Engineer: The binder covers a patch of a putative quinol monooxygenase from Actinomycetes, where helices meet strands and acidic side chains lie among hydrophobic ones.

The target sequence is: MASISPAQPGKVIRFTAKPGRGDELFALCADASARSSAVDRSIISRSEDDPDTMWAMEWFISDEALAAQDADPSWDAVHEEIGALVTDYESVNVRAVYSHL

The starting minibinder, 82 residues long, is: ESLLEFFERKAPELLKELKDPDLRGKVKFLASKAIDKAKQAKSDEEIKEIIRRLAIYVFRYPGISPEDKKALIKFFEELLNN

A model of the two together, with the target as the first chain:
Amino acid sequence: MASISPAQPGKVIRFTAKPGRGDELFALCADASARSSAVDRSIISRSEDDPDTMWAMEWFISDEALAAQDADPSWDAVHEEIGALVTDYESVNVRAVYSHL
Amino acid sequence: ESLLEFFERKAPELLKELKDPDLRGKVKFLASKAIDKAKQAKSDEEIKEIIRRLAIYVFRYPGISPEDKKALIKFFEELLNN
């Protein structure tokens, strides 16, 4: 389990799928997260206001693990699949400061 | 300005020019992943290879309008020729 300090690296992500394609997008994103060896913890949530929008919160084992995943071309195919389903995307890099588990 | 900084600056400009919203969404996501990869690159040549791959994936989009194609070509030529 990563310590509270130094803060574990993470991403807060919003995806918006093409209208009616939210279930497909969410399935791809959940599968990708589950297969990642860099992700330590992940919560993927669907917006209550828009069934085609999801919010993902991911925390990575380390900066080095995240960097290695970012550099790894084996993810290119799933990224292309995700790209075919999205109409909008935002990602914000964050650091964990506090957690209640 | 470094090639990475140039890439990071030009990608939002491209997104404002693209008219097809589905193409724009695809480019927004794929360019974000390409920039993540470029931050890990050890040389400008590696960054250029990442940009070339991005172009391949983007131009696979079926039915790109002439206007959007022009914007894409300009974007990739500016990045790869600097």

How do they meet?

Analyst: The binder's second helix lies across the patch, with its third helix alongside. Every structure and outcome here is computed, and none comes from a binding measurement.

Engineer: All mutations are in the binder, and each mutant is built on and compared with the current lead, initially the starting design. True or false: R60L binds less tightly.

Analyst: True, it is predicted to bind less tightly. Arg60, on the binder's third helix, forms a salt bridge with target Glu80, whereas uncharged leucine finds no lasting partner. The hydrogen bond from binder Lys33 to target Tyr89 also disappears.

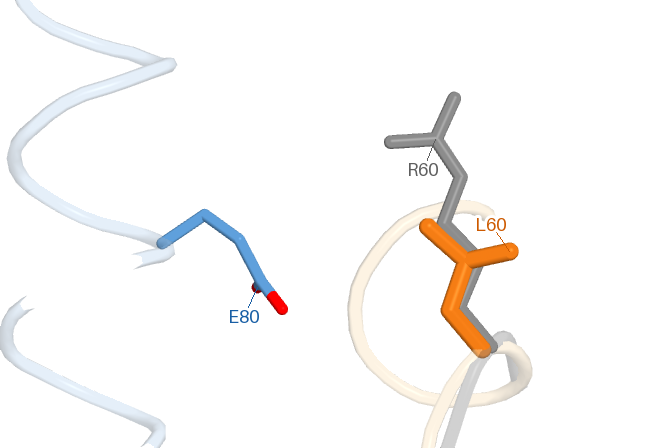
R60L beside target Glu80, with the old side chain gray, the new one orange and target residues blue. Here and below, any dashes link polar atoms that lie close in one sampled model; the description keeps to bonds found in a majority of the models.

Engineer: Does F29H+K33Y weaken the interaction?

Analyst: Yes, the predicted interaction is far weaker. On the binder's second helix, Phe29 nestles among target Phe15, His79, Ile82, Gly83 and Tyr89, while Lys33 meets target His79 and Tyr89. The mutant cannot be placed reliably. Histidine may be too small and polar for that largely hydrophobic pocket, but either mutation could be responsible.

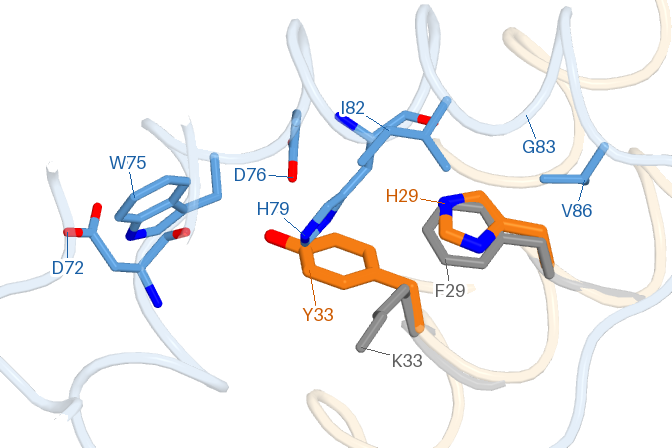
F29H+K33Y laid onto the current lead's pose, near target Asp76, His79 and Ile82.

Engineer: Good or bad for binding: D22T+F29H?

Analyst: Very bad, by the prediction. Binder Asp22, early in the second helix, rests against target Lys18 in the lead, but the mutant has no dependable binding position. Suspicion falls on F29H, shared with the previous mutant, although neither isolates it.

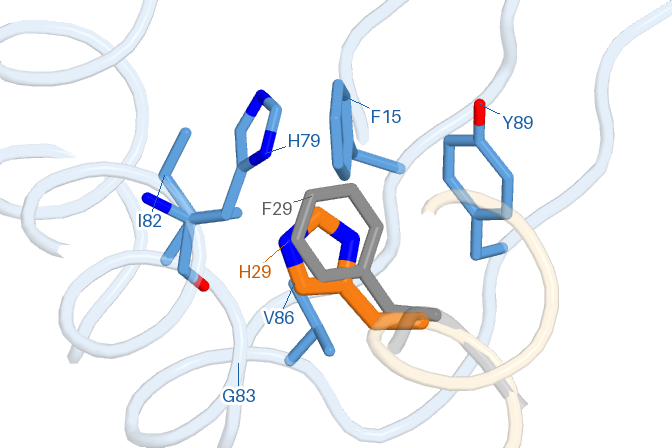
F29H laid onto the current lead's pose, among target Phe15, His79, Ile82 and Tyr89.

Engineer: Assuming K28W+F29M were built, would it beat the current lead?

Analyst: Probably not; it is expected to fall far short. Binder Lys28 forms salt bridges with target Asp88 and Glu90 and a hydrogen bond to the backbone of target Tyr89. Tryptophan removes that charge, and methionine removes the neighboring aromatic ring. With the mutant's placement uncertain, contacts cannot tell us which matters more.

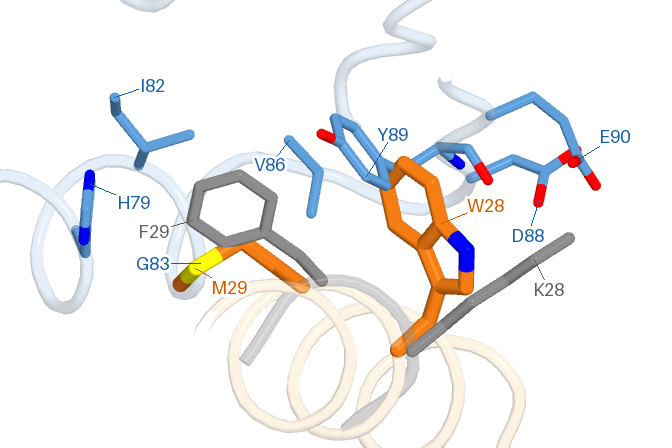
K28W+F29M laid onto the current lead's pose, near target His79, Asp88, Tyr89 and Glu90.

Engineer: Judge K28L+Q40R: does binding drop?

Analyst: Yes, predicted binding drops. Binder Leu28 touches target Asp88 and Tyr89 but cannot form lysine's salt bridges. Farther along the helix, binder Gln40 lies against target Ala67 and Ala71; arginine instead meets target Leu66 and pairs with Asp70. Other contacts go too, including binder Lys33's hydrogen bond. The new charge pair apparently fails to cover the losses.

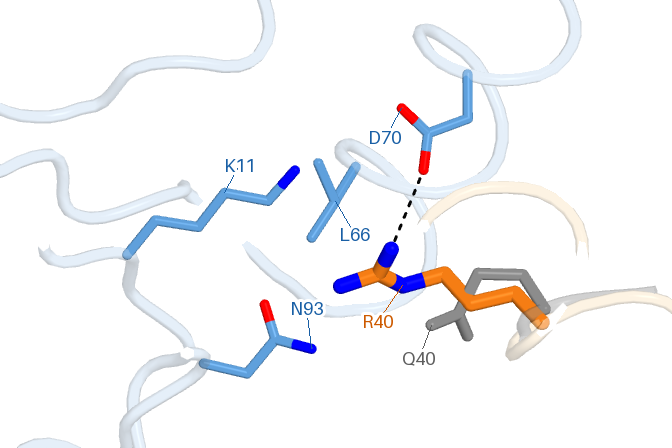
Q40R near target Leu66 and Asp70, with the old binder laid onto the new pose.

Engineer: True or false: K33I+D36S binds less tightly than the current lead.

Analyst: True, and the predicted loss is large. In the lead's second helix, Lys33 hydrogen-bonds to target Tyr89, and Asp36 forms a salt bridge with target Lys11. Isoleucine cannot supply that hydrogen bond, nor serine that charge. This may explain why no convincing arrangement emerges for the mutant.

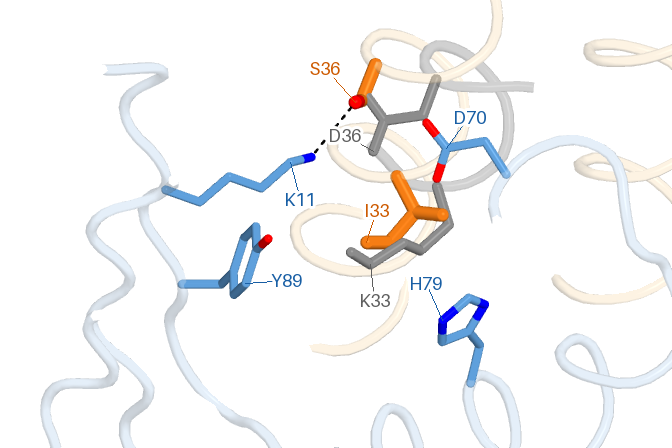
K33I+D36S with target Lys11, Asp70, His79 and Tyr89.

Engineer: Does F29Y+K37G weaken the interaction?

Analyst: No, the modelled interaction tightens, and this mutant becomes the current lead. Binder Tyr29 keeps phenylalanine's pocket contacts and adds a hydrogen bond to target His79. Binder Gly37 only grazes target Asp70, giving up lysine's contact with target Ala71 and salbridge to Asp76. An aromatic ring with an added hydroxyl plausibly explains the gain, but the mutations arrive together, so neither can take the credit.

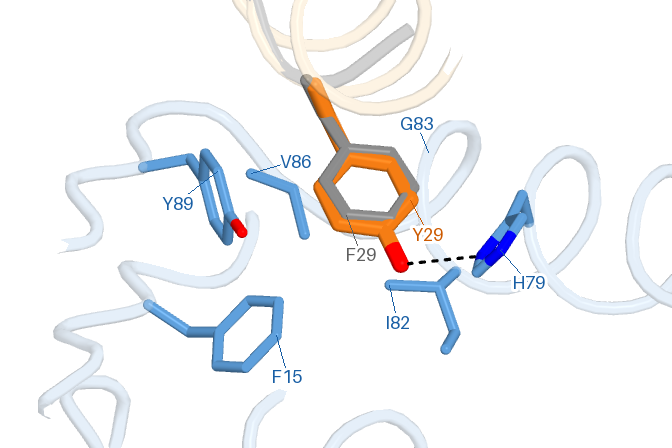
F29Y among target Phe15, His79, Ile82 and Tyr89.

Engineer: Good or bad for binding: D36T+Q40M?

Analyst: Neither, as computed, so the lead stays. Binder Thr36 lies against target Leu66 and Asp70 without aspartate's salt bridge to Lys11. Binder Met40 keeps target Ala67 and trades Ala71 for Asp63 and Glu64. Hydrogen bonds from binder Tyr29 and Lys33 vanish while others appear from binder Asp22 and Arg53, so the changes may cancel.

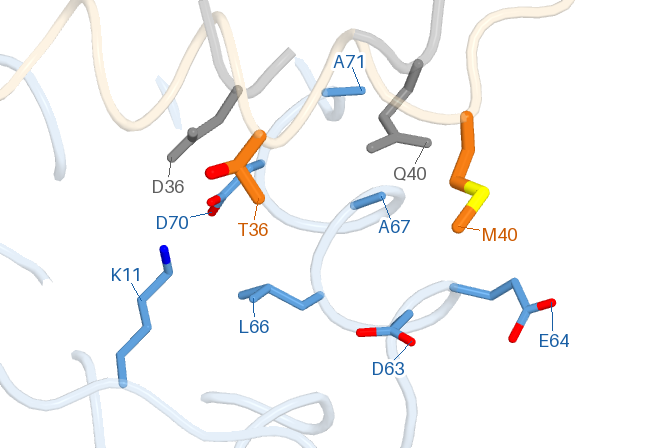
D36T+Q40M near target Lys11, Asp63, Glu64, Leu66, Ala67 and Asp70.

Engineer: If L30Y were built, would it beat the current lead?

Analyst: Probably not; predicted binding is much worse. Leu30, on the binder's second helix, sits against target His79, and the tyrosine mutant has no trustworthy placement. Perhaps the space accommodates leucine but not a longer, rigid ring.

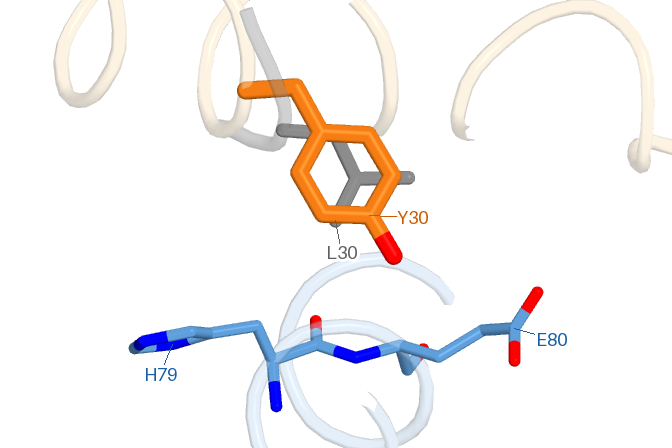
L30Y beside target His79 and Glu80.

Engineer: Judge G25V: does binding drop?

Analyst: Yes, it drops in the prediction. Gly25, on the binder's second helix, just brushes target Val86 and Thr87. Valine presses against those and Asp88, but binder Lys28 loses its salt bridge to target Asp88, and binder Asp22 leaves target Lys18. The added bulk may disturb its neighbors.

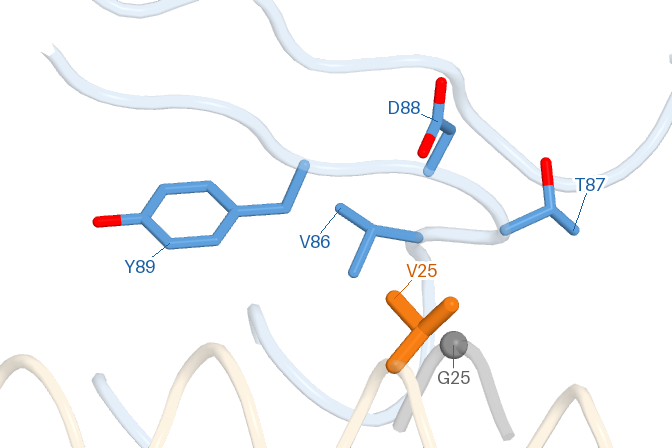
G25V beside target Val86, Thr87, Asp88 and Tyr89.

Engineer: True or false: K26Y binds less tightly than the current lead.

Analyst: False; it is predicted to bind more tightly and is carried forward. Lys26, on the binder's second helix, touches target Gly83. Tyrosine spreads across target Glu80, Gly83 and Ala84 and hydrogen-bonds to Glu80. The small glycine and alanine probably leave a shallow surface that suits a flat ring.

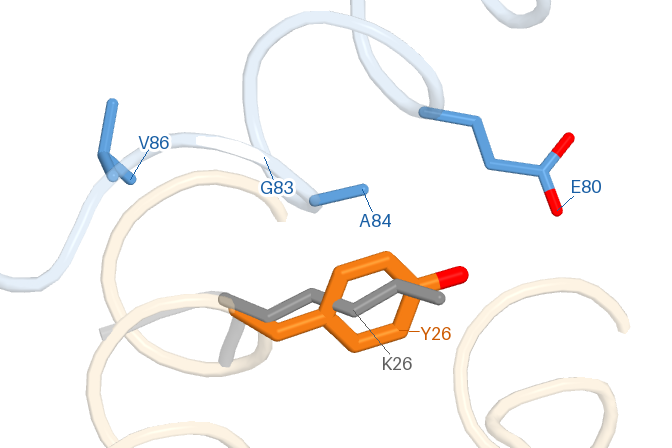
K26Y with target Glu80, Gly83, Ala84 and Val86.

Engineer: Does G25A weaken the interaction?

Analyst: No, the computed interaction is essentially unaffected, and the lead keeps glycine. Alanine turns glancing contacts into packing against target Thr87, while binder Tyr29 loses a contact it has in the lead with target Val86. A methyl group seems tolerable here without being useful.

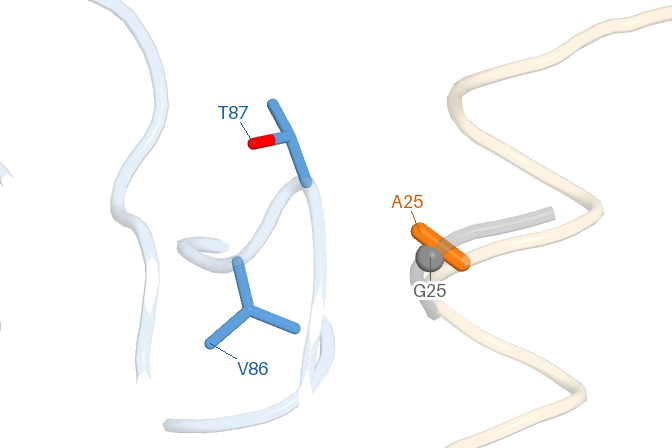
G25A beside target Val86 and Thr87.

Engineer: Good or bad for binding: K33I alone?

Analyst: Bad, according to the prediction. Isoleucine lies against target Asp70 and His79 and removes a positive charge from beside target Lys11, which might look helpful. However, it forfeits lysine's hydrogen bond to target Tyr89, suggesting that this polar contact outweighs any repulsion.

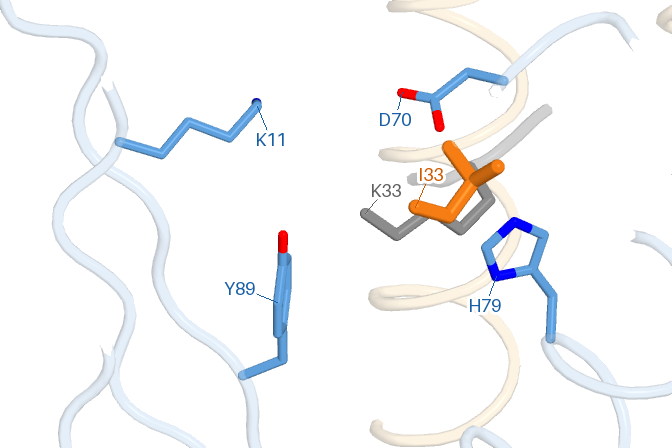
K33I with target Lys11, Asp70, His79 and Tyr89.

Engineer: Assuming G25V+Y57M were built, would it beat the current lead?

Analyst: Probably not; they are expected to be even, so the lead stands. Met57, on the binder's third helix, covers target Asp76 and Glu80 as tyrosine does. Binder Val25 again meets target Val86, Thr87 and Asp88, and binder Lys28 again loses its bridge to Asp88. The contacts don't explain why valine now carries no net cost; both Y57M and the inherited K26Y distinguish this from the earlier mutant.

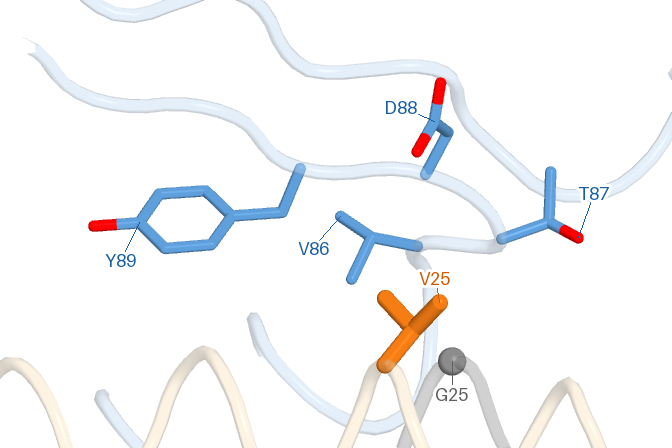
G25V near target Val86, Thr87, Asp88 and Tyr89.

Engineer: Judge A71I: does binding drop?

Analyst: No, predicted binding holds steady, and the mutation is not kept. This is the binder's own Ala71, on its fourth helix, where neither alanine nor isoleucine makes sustained contact with the target.

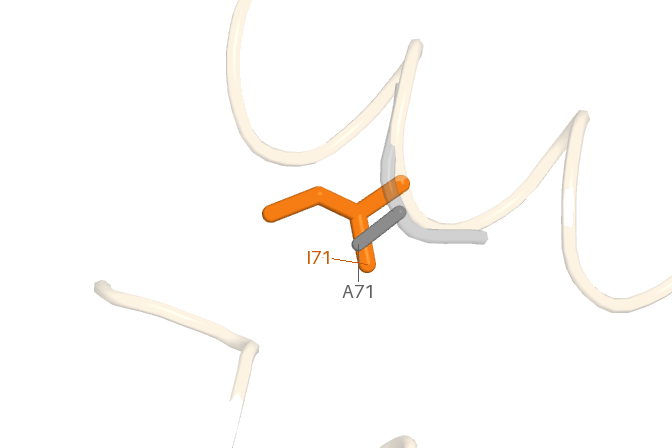
A71I in the binder, with no target residue close enough to draw.

Engineer: True or false: Y29T binds less tightly than the current lead.

Analyst: True, far less tightly in the prediction. Binder Tyr29 fills the pocket lined by target Phe15, His79, Ile82, Gly83, Val86 and Tyr89, and hydrogen-bonds to His79. With threonine, no reliable complex emerges, probably because it is too short to fill that space. Here a single mutation isolates the position's importance.

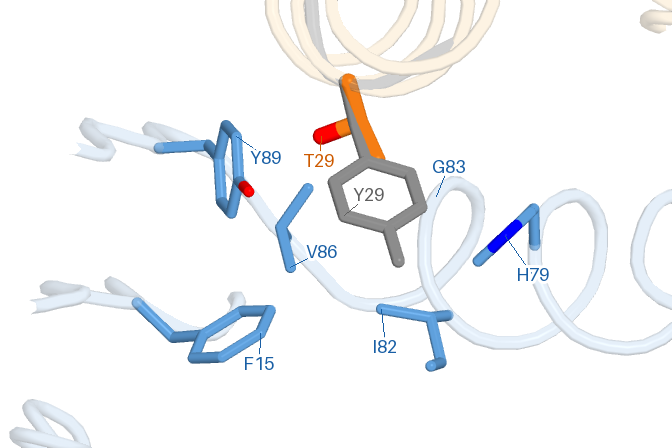
Y29T among target Phe15, His79, Ile82, Val86 and Tyr89.

Engineer: Does K28S weaken the interaction?

Analyst: Yes, it weakens the modelled interaction. Serine merely skims target Tyr89, and lysine's salt bridges to target Asp88 and Glu90 are gone. Together with the tryptophan and leucine mutants, this suggests that the acidic strand prefers a positive partner.

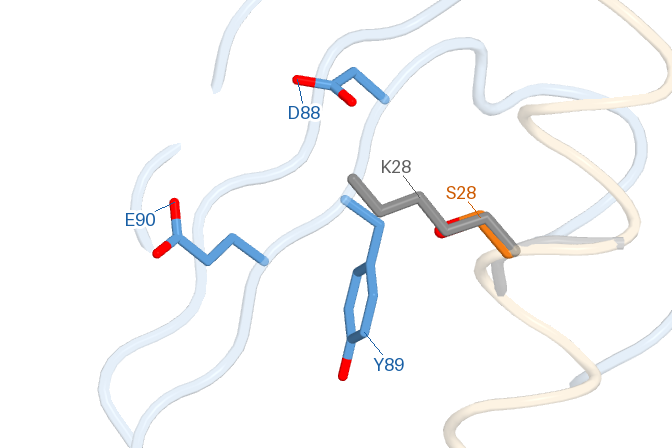
K28S beside target Asp88, Tyr89 and Glu90.

Engineer: Which design comes out best overall?

Analyst: The one carrying K26Y+F29Y+K37G. It is predicted to bind far better than the starting design, with a confidently modelled interface.

Its sequence is: ESLLEFFERKAPELLKELKDPDLRGYVKYLASKAIDGAKQAKSDEEIKEIIRRLAIYVFRYPGISPEDKKALIKFFEELLNN

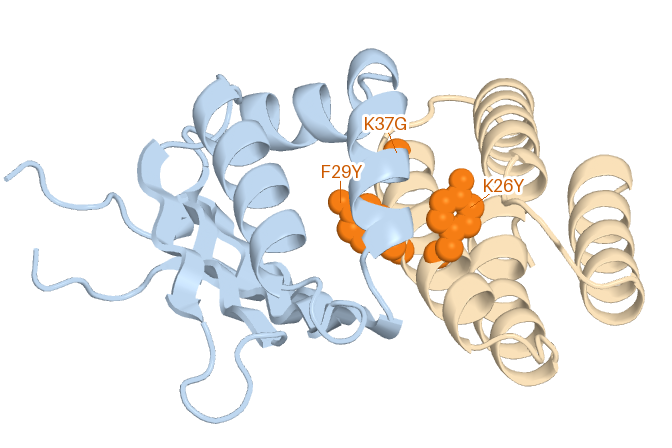
The whole final complex, with the target pale blue, the binder pale orange and the changes K26Y+F29Y+K37G as orange spheres.

Engineer: What does this target want from a binder?

Analyst: The predictions favor a helix with a large aromatic residue at binder position 29, where tyrosine fills the pocket and hydrogen-bonds to target His79. They favor another tyrosine at 26, lying over target Gly83 and Ala84 and bonding to Glu80. Around these, they favor binder Lys28 facing target Asp88 and Glu90, binder Lys33 reaching target Tyr89, and binder Arg60 pairing with target Glu80.

They also favor keeping leucine at binder position 30 and glycine or alanine at 25, while positions 36, 40 and 57 tolerate some change. They argue against a short side chain at 29, tyrosine at 30, and trading the charged residues at 28, 33 or 60 for neutral ones that cannot keep their polar contacts.